Interviewer: The target is a DUF413 domain-containing protein from Colwelliaceae, and the binder is a nanobody.
Target sequence: MDTTIRIGSRMFLGDITFSHGISRSGYFNKRESLDLEMYGLTLEGLYSGVLSPTNEEEQLFVDQVMVDEPSNVYAVKLWKKYLEAIQKSKRRHGFMASESKSSAPAPALAEVEMDDF
Starting nanobody sequence: QVQLVESGGGLVQAGGSLRLACIASGRTSSIFRTAWFRQAPGKEREFVAAIIGITGSIYYGESVKGRFTISRDNAKNTVYLQMNRLKPEDTAVYFCAAVFANLGPLDEPSGYDFWGQGTQVTVSS

Folding the sequences together gives this model.
């Protein structure tokens, strides 16, 4: 990513449910994985409010990441995709742990998904 | 909107432990960030700890890092503050706070819209 967003102080590992890291989670392509690993700590800090924006690009991220509208800003799209991946990962890990049969050998069985809200 | 109710405060001797609970009701699915603040007599509210709704990221104030632990039970709409190795300096009214979006710094009261009435924690020497 060619950007003025600050590089994180260390590699961003992602949510705890990504047990083998972001790149091996299956939710992101190679570019997205590298960008999250390099910038993800900064994006998390801007998102959470622990970091204040230091430039126009970071301010644009803060302004748009909380808005429930599509964004043309790559960093906003990337972070929202990451948030969606967390939700999918939590459902999949919780579902797999509690069900023990996310797929069956019988033909055409629908995948059992559990909404644990 | 959202209502926040703190519980678990009380009197404890130095070195002891307490667990506070912040129970949320109303639009709880809209909460972006929940935090604990505390206010000692004659002082301003001090940031204690925060947890981010979706990511679960956790942040602590320097004076409590290593002694206090924030956690969350989404099924009960409750955020906890486990306070260990309590010191007389921890004596304060502890407030739970929440906000629906990042509208300000995580570690300042201005970053939060909803507040509980507080629970008193008193640590005797």
């Amino acid at each position: 990513m060619d950007t003025t967003i600050r590089i994180g102080s260390r590699m961003f590992l992602g949510d705890i449910t990504f047990s083998h890291g972001i790149s091996r989670s299956g939710y992101f392509n190679k570019r997205e994985s590298l960008d999250l690993e390099m910038y993800g700590l900064t994006l998390e800090g801007l998102y959470s409010g622990v970091l204040s924006p230091t430039n126009e690009e970071e301010q644009l991220f803060v302004d748009q990441v909380m808005v429930d509208e599509p964004s043309n800003v790559y960093a906003v799209k990337l972070w929202k995709k990451y948030l969606e991946a967390i939700q999918k990962s939590k459902r999949r890990h919780g579902f797999m742990a509690s069900e023990s049969k996310s797929s069956a050998p019988a033909p055409a069985l629908a995948e059992v998904e559990m909404d644990d809200f | 909107q959202v209502q926040l109710v703190e519980s678990g405060g009380g009197l404890v001797q130095a070195g002891g432990s307490l667990r506070l609970a912040c129970i949320a009701s109303g639009r709880t699915s809209s909460i972006f960030r929940t935090a604990w603040f505390r206010q000692a007599p004659g002082k301003e509210r001090e940031f204690v700890a925060a947890i981010i709704g979706i990511t679960g990221s956790i942040y602590y104030g320097e004076s409590v890092k290593g002694r206090f632990t924030i956690s969350r039970d989404n099924a009960k709409n409750t955020v906890y503050l486990q306070m260990n190795r309590l010191k007389p300096e921890d004596t304060a009214v502890y407030f739970c706070a929440a906000v629906f979006a990042n509208l300000g710094p995580l570690d300042e009261p201005s970053g939060y819209d909803f507040w509980g009435q507080g629970t008193q924690v008193t640590v005797s020497s």
The structures and the binding outcomes discussed here are all computed rather than measured, so experiments could tell a different story. The first variant is T55->V + S57->Y, both in CDR2, counting residues straight along the chain. How does it fare?

Designer: It is expected to reduce affinity by a large margin, so the starting design remains the parent sequence, meaning the best so far. In the parent, the binder's T55 rests against the target's Y47, and its S57 hydrogen-bonds to the target's E44. With both mutations in place, the model can't settle on a dependable placement for the nanobody, so neither contact can be relied on. Tyrosine is far bulkier than serine, and that may crowd the spot beside E44. Still, the two mutations come together, so the damage can't be pinned on either one.

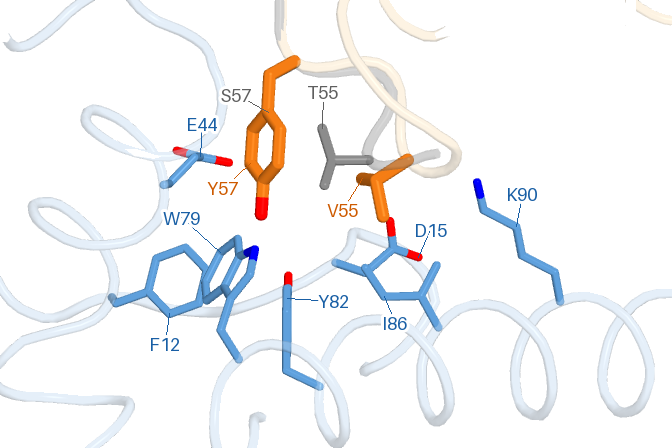
Close-up of T55->V + S57->Y, with the old side chains in gray, the new ones in orange and target residues including E44, W79, Y82 and K90 in blue. Here and below, any dashes link polar atoms that lie close in one sampled model; a bond that most other predictions lack is treated as absent in the text.

Interviewer: Next, S30->D in CDR1, which puts a negative charge in place of a small polar residue.

Designer: Computed binding stays about level, and the parent sequence is kept. Neither S30 nor D30 has a steady contact with the target, which fits the flat result. The nanobody does shift a little in the model. The binder's L103 now packs against the target's V62 and M66, while N102 loses its hydrogen bond to the backbone of L46. Those changes may roughly cancel out, though the contacts alone can't prove it.

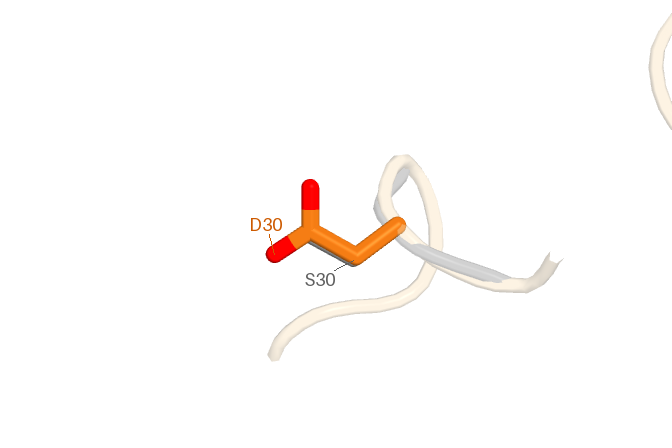
Close-up of S30->D, with no target residue near enough to be drawn.

Interviewer: Staying in CDR1, F32->Y adds a single hydroxyl group to an aromatic ring. What does the model make of it?

Designer: The modelled interaction gets much weaker, and the parent sequence stands. F32 packs against Y47 and M66 of the target, and with tyrosine there the predicted placement is no longer trustworthy. A likely reason is that the added hydroxyl brings polarity to a contact that was hydrophobic on the binder's side.

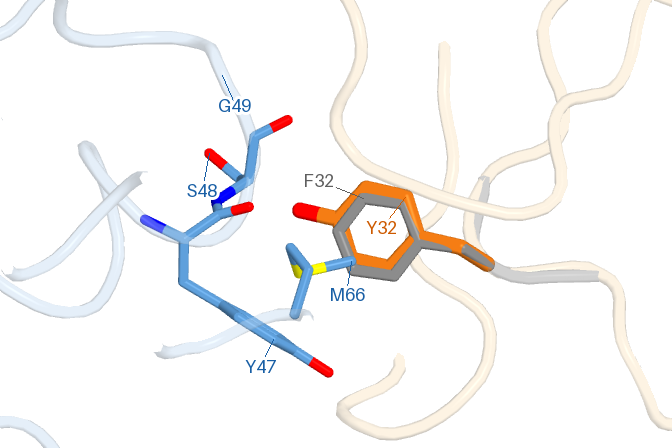
Close-up of F32->Y beside the target's Y47, S48, G49 and M66.

Interviewer: Back to CDR2 for I52->L + S57->Y.

Designer: This variant is much less likely to bind, by the model, and it isn't carried forward. In the parent, I52 packs on the target's S48 and S57 hydrogen-bonds to E44. Neither contact survives in a reliable form. The large tyrosine at 57 may again be a poor fit next to E44, but I52 changes at the same time, so this pair doesn't show which mutation matters.

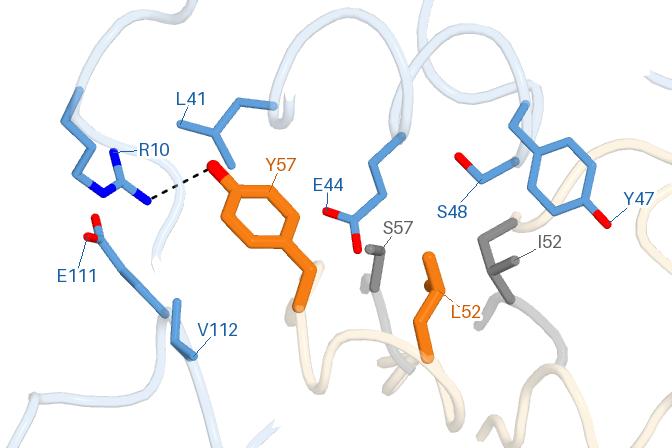
Close-up of I52->L + S57->Y, with target residues including E44, Y47, S48 and E111.

Interviewer: What about N102->L, in CDR3? It trades a polar side chain for a greasy one of similar size.

Designer: It is expected to hurt badly, and the parent sequence doesn't change. N102's side chain hydrogen-bonds to the backbone of L46 and Y47 on the target, and it also packs against M66. Leucine could still offer a hydrophobic surface to M66, but its side chain can't form hydrogen bonds. Losing them is the probable cause, since this is the only mutation and the predicted binding arrangement becomes unreliable.

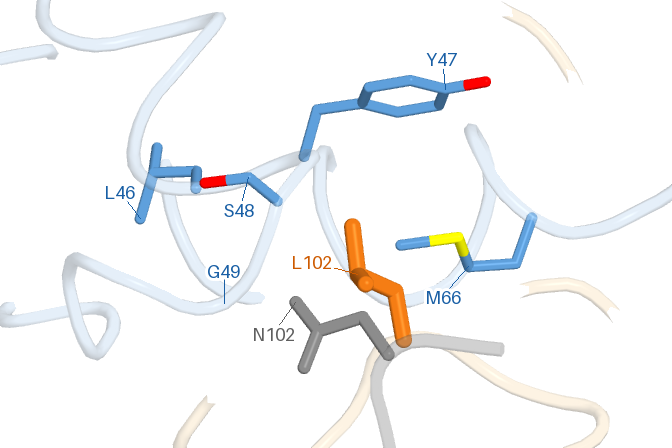
Close-up of N102->L near the target's L46, Y47, S48, G49 and M66.

Interviewer: Now two CDR2 isoleucines change together: I52->L + I54->F.

Designer: Computed binding goes down sharply, so the parent sequence holds. I52 packs on S48. I54 packs on the target's L83, and its backbone hydrogen-bonds to K90. The variant gives no dependable version of either contact. Phenylalanine is larger than isoleucine and may not fit the space by L83, but with two mutations at once that remains a guess.

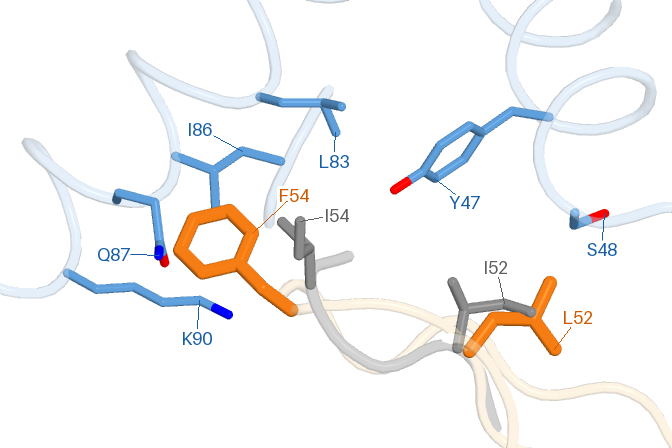
Close-up of I52->L + I54->F, with the target's Y47, S48, L83, I86, Q87 and K90.

Interviewer: F32 again, this time F32->L, which stays hydrophobic but gives up the ring.

Designer: In this parent sequence, it is expected to reduce affinity by a large amount, and it is not kept. F32's contacts with the target's Y47 and M66 can no longer be placed with any certainty. Leucine is smaller and not aromatic, so it may fill the space between them less well. Together with the tyrosine result, this suggests that the starting design depends closely on the exact side chain at 32.

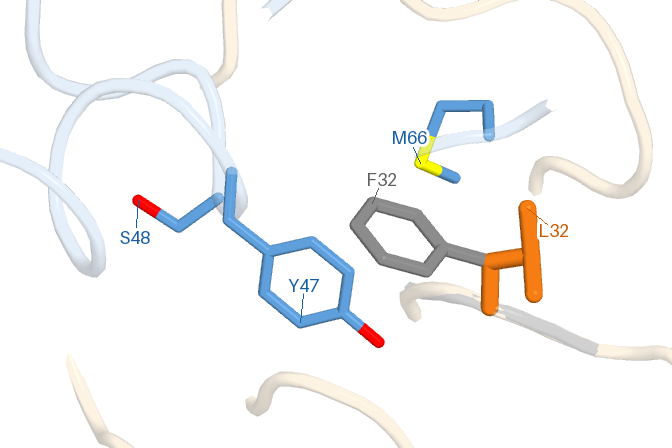
Close-up of F32->L beside the target's Y47, S48 and M66.

Interviewer: And I52->L by itself?

Designer: The modelled interaction gets far weaker, and the parent sequence stays. This is an informative test because nothing else changes. Isoleucine and leucine have the same number of atoms and are equally greasy, but they branch at different points. The contact with S48 seems to need isoleucine's shape. It also means that I52->L is enough on its own to sink the two earlier pairs that contained it, so those pairs say little about tyrosine at 57 or phenylalanine at 54.

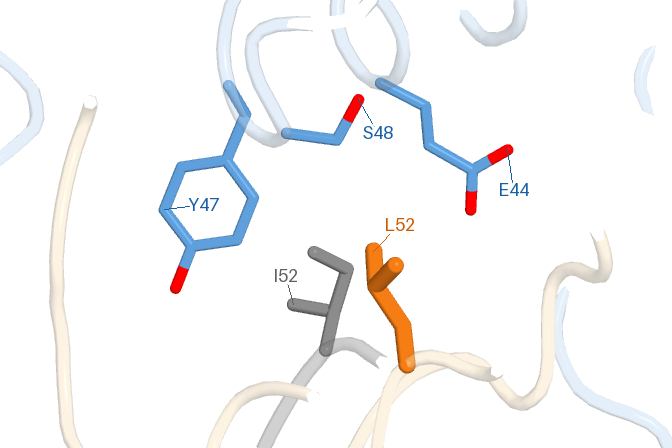
Close-up of I52->L near the target's E44, Y47 and S48.

Interviewer: On to CDR3, with L106->I + G111->S.

Designer: This variant is expected to enhance affinity, and it becomes the new parent sequence. L106 packs on the target's S48 and G49, and its backbone hydrogen-bonds to the backbone of G49. I106 keeps that backbone bond and packs on G49 and V50 instead. Residue 111 has no steady target contact before or after. The nanobody also shifts, so that L103 packs on Y47, V62 and M66, while N102 loses its bond to the backbone of L46. The extra hydrophobic packing may account for the gain, but the two mutations haven't been separated.

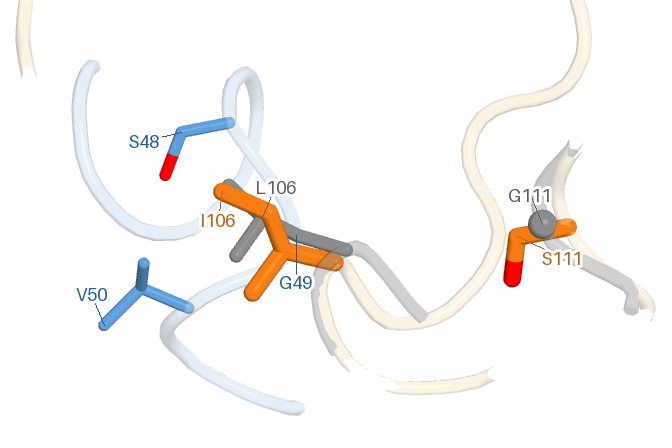
Close-up of L106->I + G111->S near the target's S48, G49 and V50.

Interviewer: With isoleucine now at 106, what does I106->V do? It removes just one carbon.

Designer: It is expected to hurt, and by a lot, so the parent sequence keeps I106. Valine has much the same character as isoleucine but is slightly smaller. That missing bulk may leave the contact with G49 and V50 underfilled. Whatever the exact cause, the model no longer finds a placement it can stand behind, which is a severe response to so small a mutation.

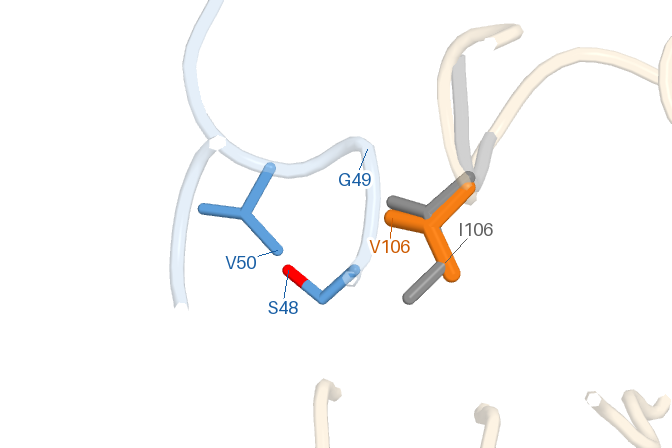
Close-up of I106->V near the target's S48, G49 and V50.

Interviewer: F32->L comes round again, now in the parent sequence that carries I106 and S111.

Designer: Here it is more likely to bind, by the model, and L32 is carried forward. L32 packs on the same two target residues as F32 did, Y47 and M66. The nanobody shifts, and the binder's A101 gains a contact with M66. The smaller leucine may let the CDR3 loop sit closer to M66. The same mutation scored as a large loss in the starting design, so its value depends on the residues around it.

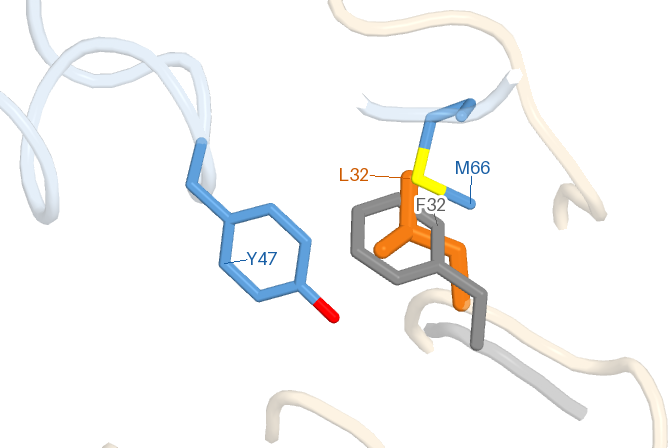
Close-up of F32->L beside the target's Y47 and M66.

Interviewer: Next is another CDR2 pair, I51->L + I54->P.

Designer: Computed binding drops steeply, and the parent sequence is unchanged. I51 has no steady contact with the target. I54 does more, packing on L83 and Q87 while its backbone hydrogen-bonds to K90. Proline stiffens the backbone, the very part of I54 that bonds to K90, so it is a plausible culprit. The leucine at 51 can't be cleared, though, because it was not tested alone.

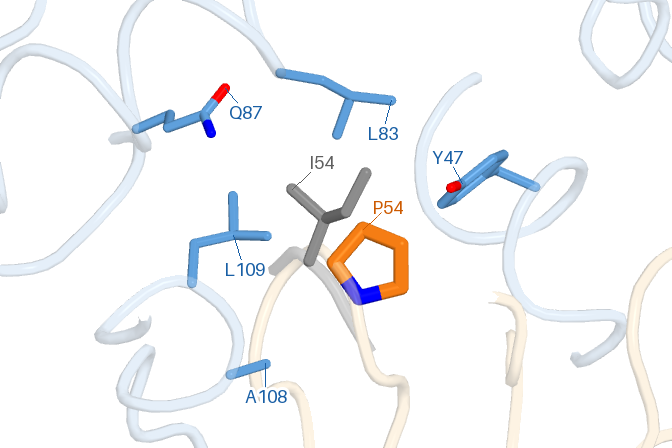
Close-up of I54->P, with target residues including Y47, L83 and Q87.

Interviewer: And I106->S, a small polar residue in place of a greasy one?

Designer: The modelled interaction becomes much weaker, so I106 stays in the parent sequence. Serine is too small and polar to replace isoleucine's packing on G49 and V50. The hydrogen bond to G49 comes from the binder's backbone, so serine doesn't rule it out in principle, yet no reliable arrangement emerges. Alongside the valine result, this points to a need for a hydrophobic side chain of sufficient size.

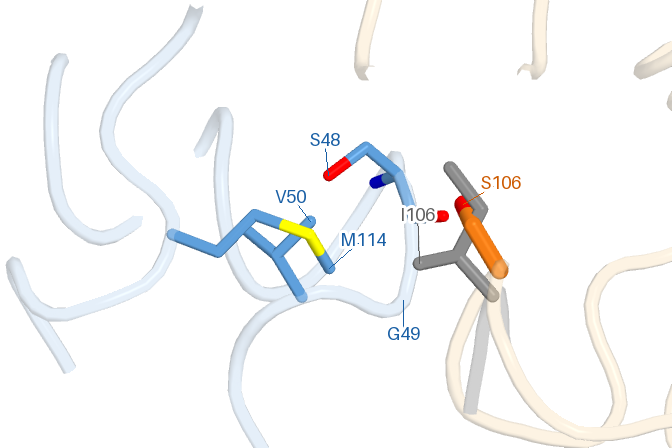
Close-up of I106->S near the target's S48, G49, V50 and M114.

Interviewer: Two more CDR3 positions change together in L103->I + P105->Q.

Designer: This variant is expected to help, and it becomes the parent sequence. I103 packs on the same target residues as L103 did: Y47, V62 and M66. P105 lies only loosely against G49, and Q105 is just as loose there, with a slight approach to S52 as well. The nanobody shifts somewhat. The contacts change so little that they don't really explain the gain, and the two mutations can't be given separate credit.

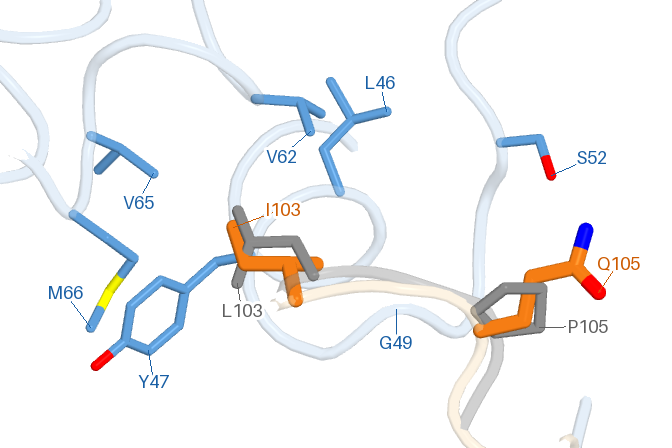
Close-up of L103->I + P105->Q, with target residues including Y47, G49, S52, V62 and M66.

Interviewer: Now L32->F + I103->L, which puts the starting residues back at both positions while Q105 stays.

Designer: It is expected to reduce affinity by a wide margin, and the parent sequence keeps L32 and I103. The contacts give no warning of this. F32 still packs on Y47 and M66, and L103 still packs on Y47, V62 and M66, even adding V65. The nanobody shifts, but nothing in the contacts explains so large a loss. Touching more target residues clearly doesn't guarantee better predicted binding.

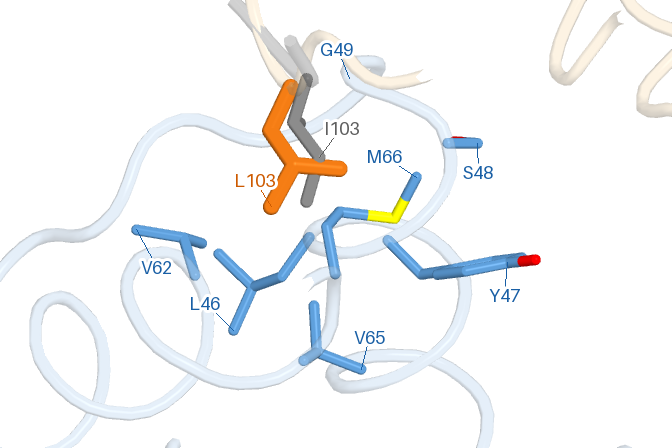
Close-up of I103->L, with target residues including Y47, V62, V65 and M66.

Interviewer: What happens with I52->L + I54->K, which brings a positive charge into CDR2?

Designer: It is far less likely to bind, by the model, and it is dropped. In the parent sequence, I52 packs on Y47 and S48, and I54 packs on L83 and Q87 while its backbone bonds to K90. Lysine at 54 would put a positive charge near the target's own K90, which probably repels it. But I52->L was already very damaging alone in the starting design, so lysine's share of the loss is unclear.

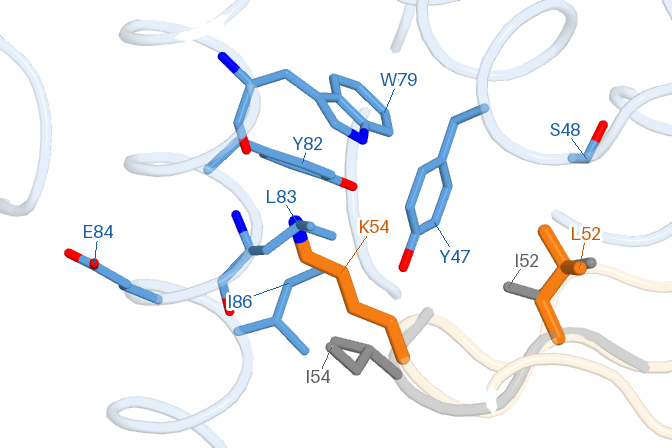
Close-up of I52->L + I54->K, with target residues including Y47, S48, L83 and I86.

Interviewer: Then a pair that spans two loops, Y59->L + I106->F.

Designer: Computed binding falls heavily, and the parent sequence stays as it is. Y59 packs on S48 and V50, and I106 packs on G49 and V50 while its backbone bonds to G49. Both side chains therefore meet the same short stretch of the target. Leucine removes the aromatic ring and hydroxyl at 59, while phenylalanine adds bulk at 106. Either could upset the fit, and the pair doesn't tell us which one does.

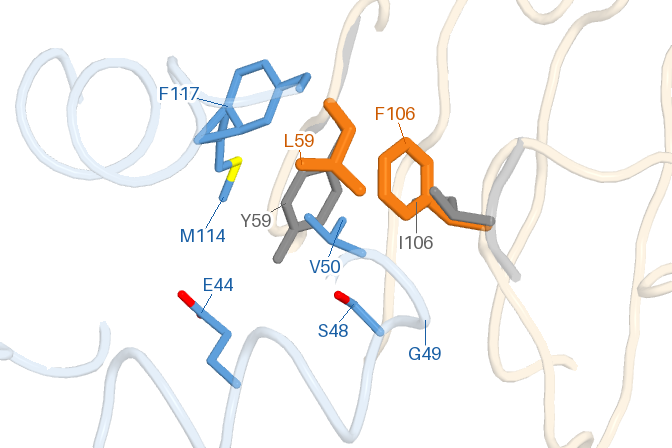
Close-up of Y59->L + I106->F, with target residues including E44, S48, G49 and V50.

Interviewer: And G53->S, in CDR2?

Designer: It is expected to enhance affinity, and S53 joins the parent sequence. G53 has no steady contact with the target, while S53 only just reaches K90. The nanobody shifts slightly as well. Serine gives the loop a small polar side chain near a charged residue, which is at least compatible, but so faint a contact doesn't explain the gain.

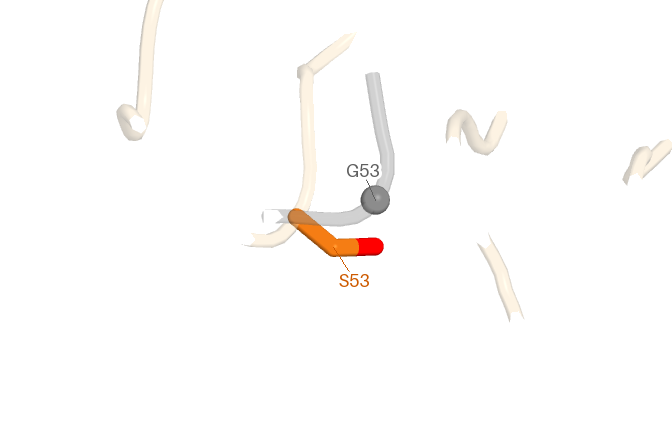
Close-up of G53->S, with no target residue near enough to be drawn.

Interviewer: Which design comes out best overall?

Designer: That last variant does, and it is predicted to bind far better than the starting design. It carries F32->L, G53->S, L103->I, P105->Q, L106->I and G111->S.
Final nanobody sequence: QVQLVESGGGLVQAGGSLRLACIASGRTSSILRTAWFRQAPGKEREFVAAIISITGSIYYGESVKGRFTISRDNAKNTVYLQMNRLKPEDTAVYFCAAVFANIGQIDEPSSYDFWGQGTQVTVSS

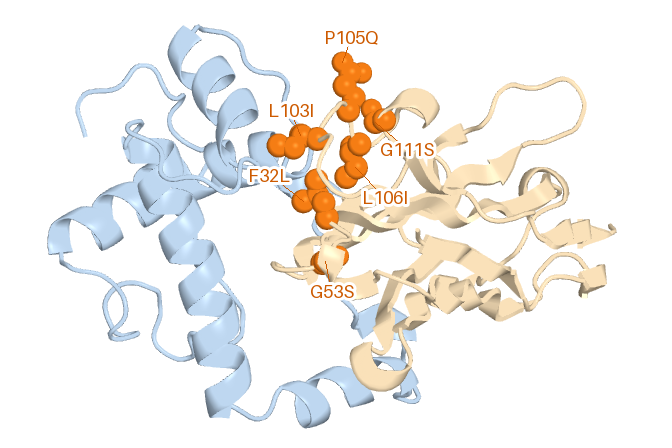
The whole final complex, with the target in pale blue, the binder in pale orange and the side chains that differ from the start as orange spheres.

Interviewer: So what does this target want from a binder?

Designer: The predictions favor a hydrophobic core around the target's Y47 and M66, with precise packing along S48, G49 and V50. In the final design, L32, A101 and I103 serve the first area, while I52, Y59 and I106 serve the second.

Position 52 favors isoleucine: leucine alone is very damaging in the starting design. Position 106 also favors isoleucine, since valine and serine each fail alone. Leucine there is workable but belongs to a weaker design, and phenylalanine was only tried alongside Y59->L. Position 32 needs a hydrophobic residue matched to its surroundings. Phenylalanine suits the starting design, whereas leucine suits the version with I106 and S111. Isoleucine at 103 looks favorable, but it was never tested alone.

Polar contacts matter at the edges. In the final model, R33 hydrogen-bonds to the backbone of S48, S57 to E44, and Y59 to S48. It makes sense to keep them, though S57 and Y59 were only changed alongside other residues, and R33 not at all. N102 was essential in the starting design, but it has no listed contact in the final one, so its present role is open. I54 packs on L83 and I86 and bonds to K90 through its backbone. Phenylalanine, proline and lysine there all came in losing pairs, which makes them risky rather than ruled out.

What should be avoided is a polar group in the greasy contacts, a swap at 52 or 106 that merely looks conservative, and added positive charge near K90. The final design already has R72 close to K90 and D73 close to E99, both pairs of like charge, and neither position has been varied. Finally, a change should be judged in the sequence that will carry it, because F32->L goes from a large predicted loss to a gain once its neighbors change.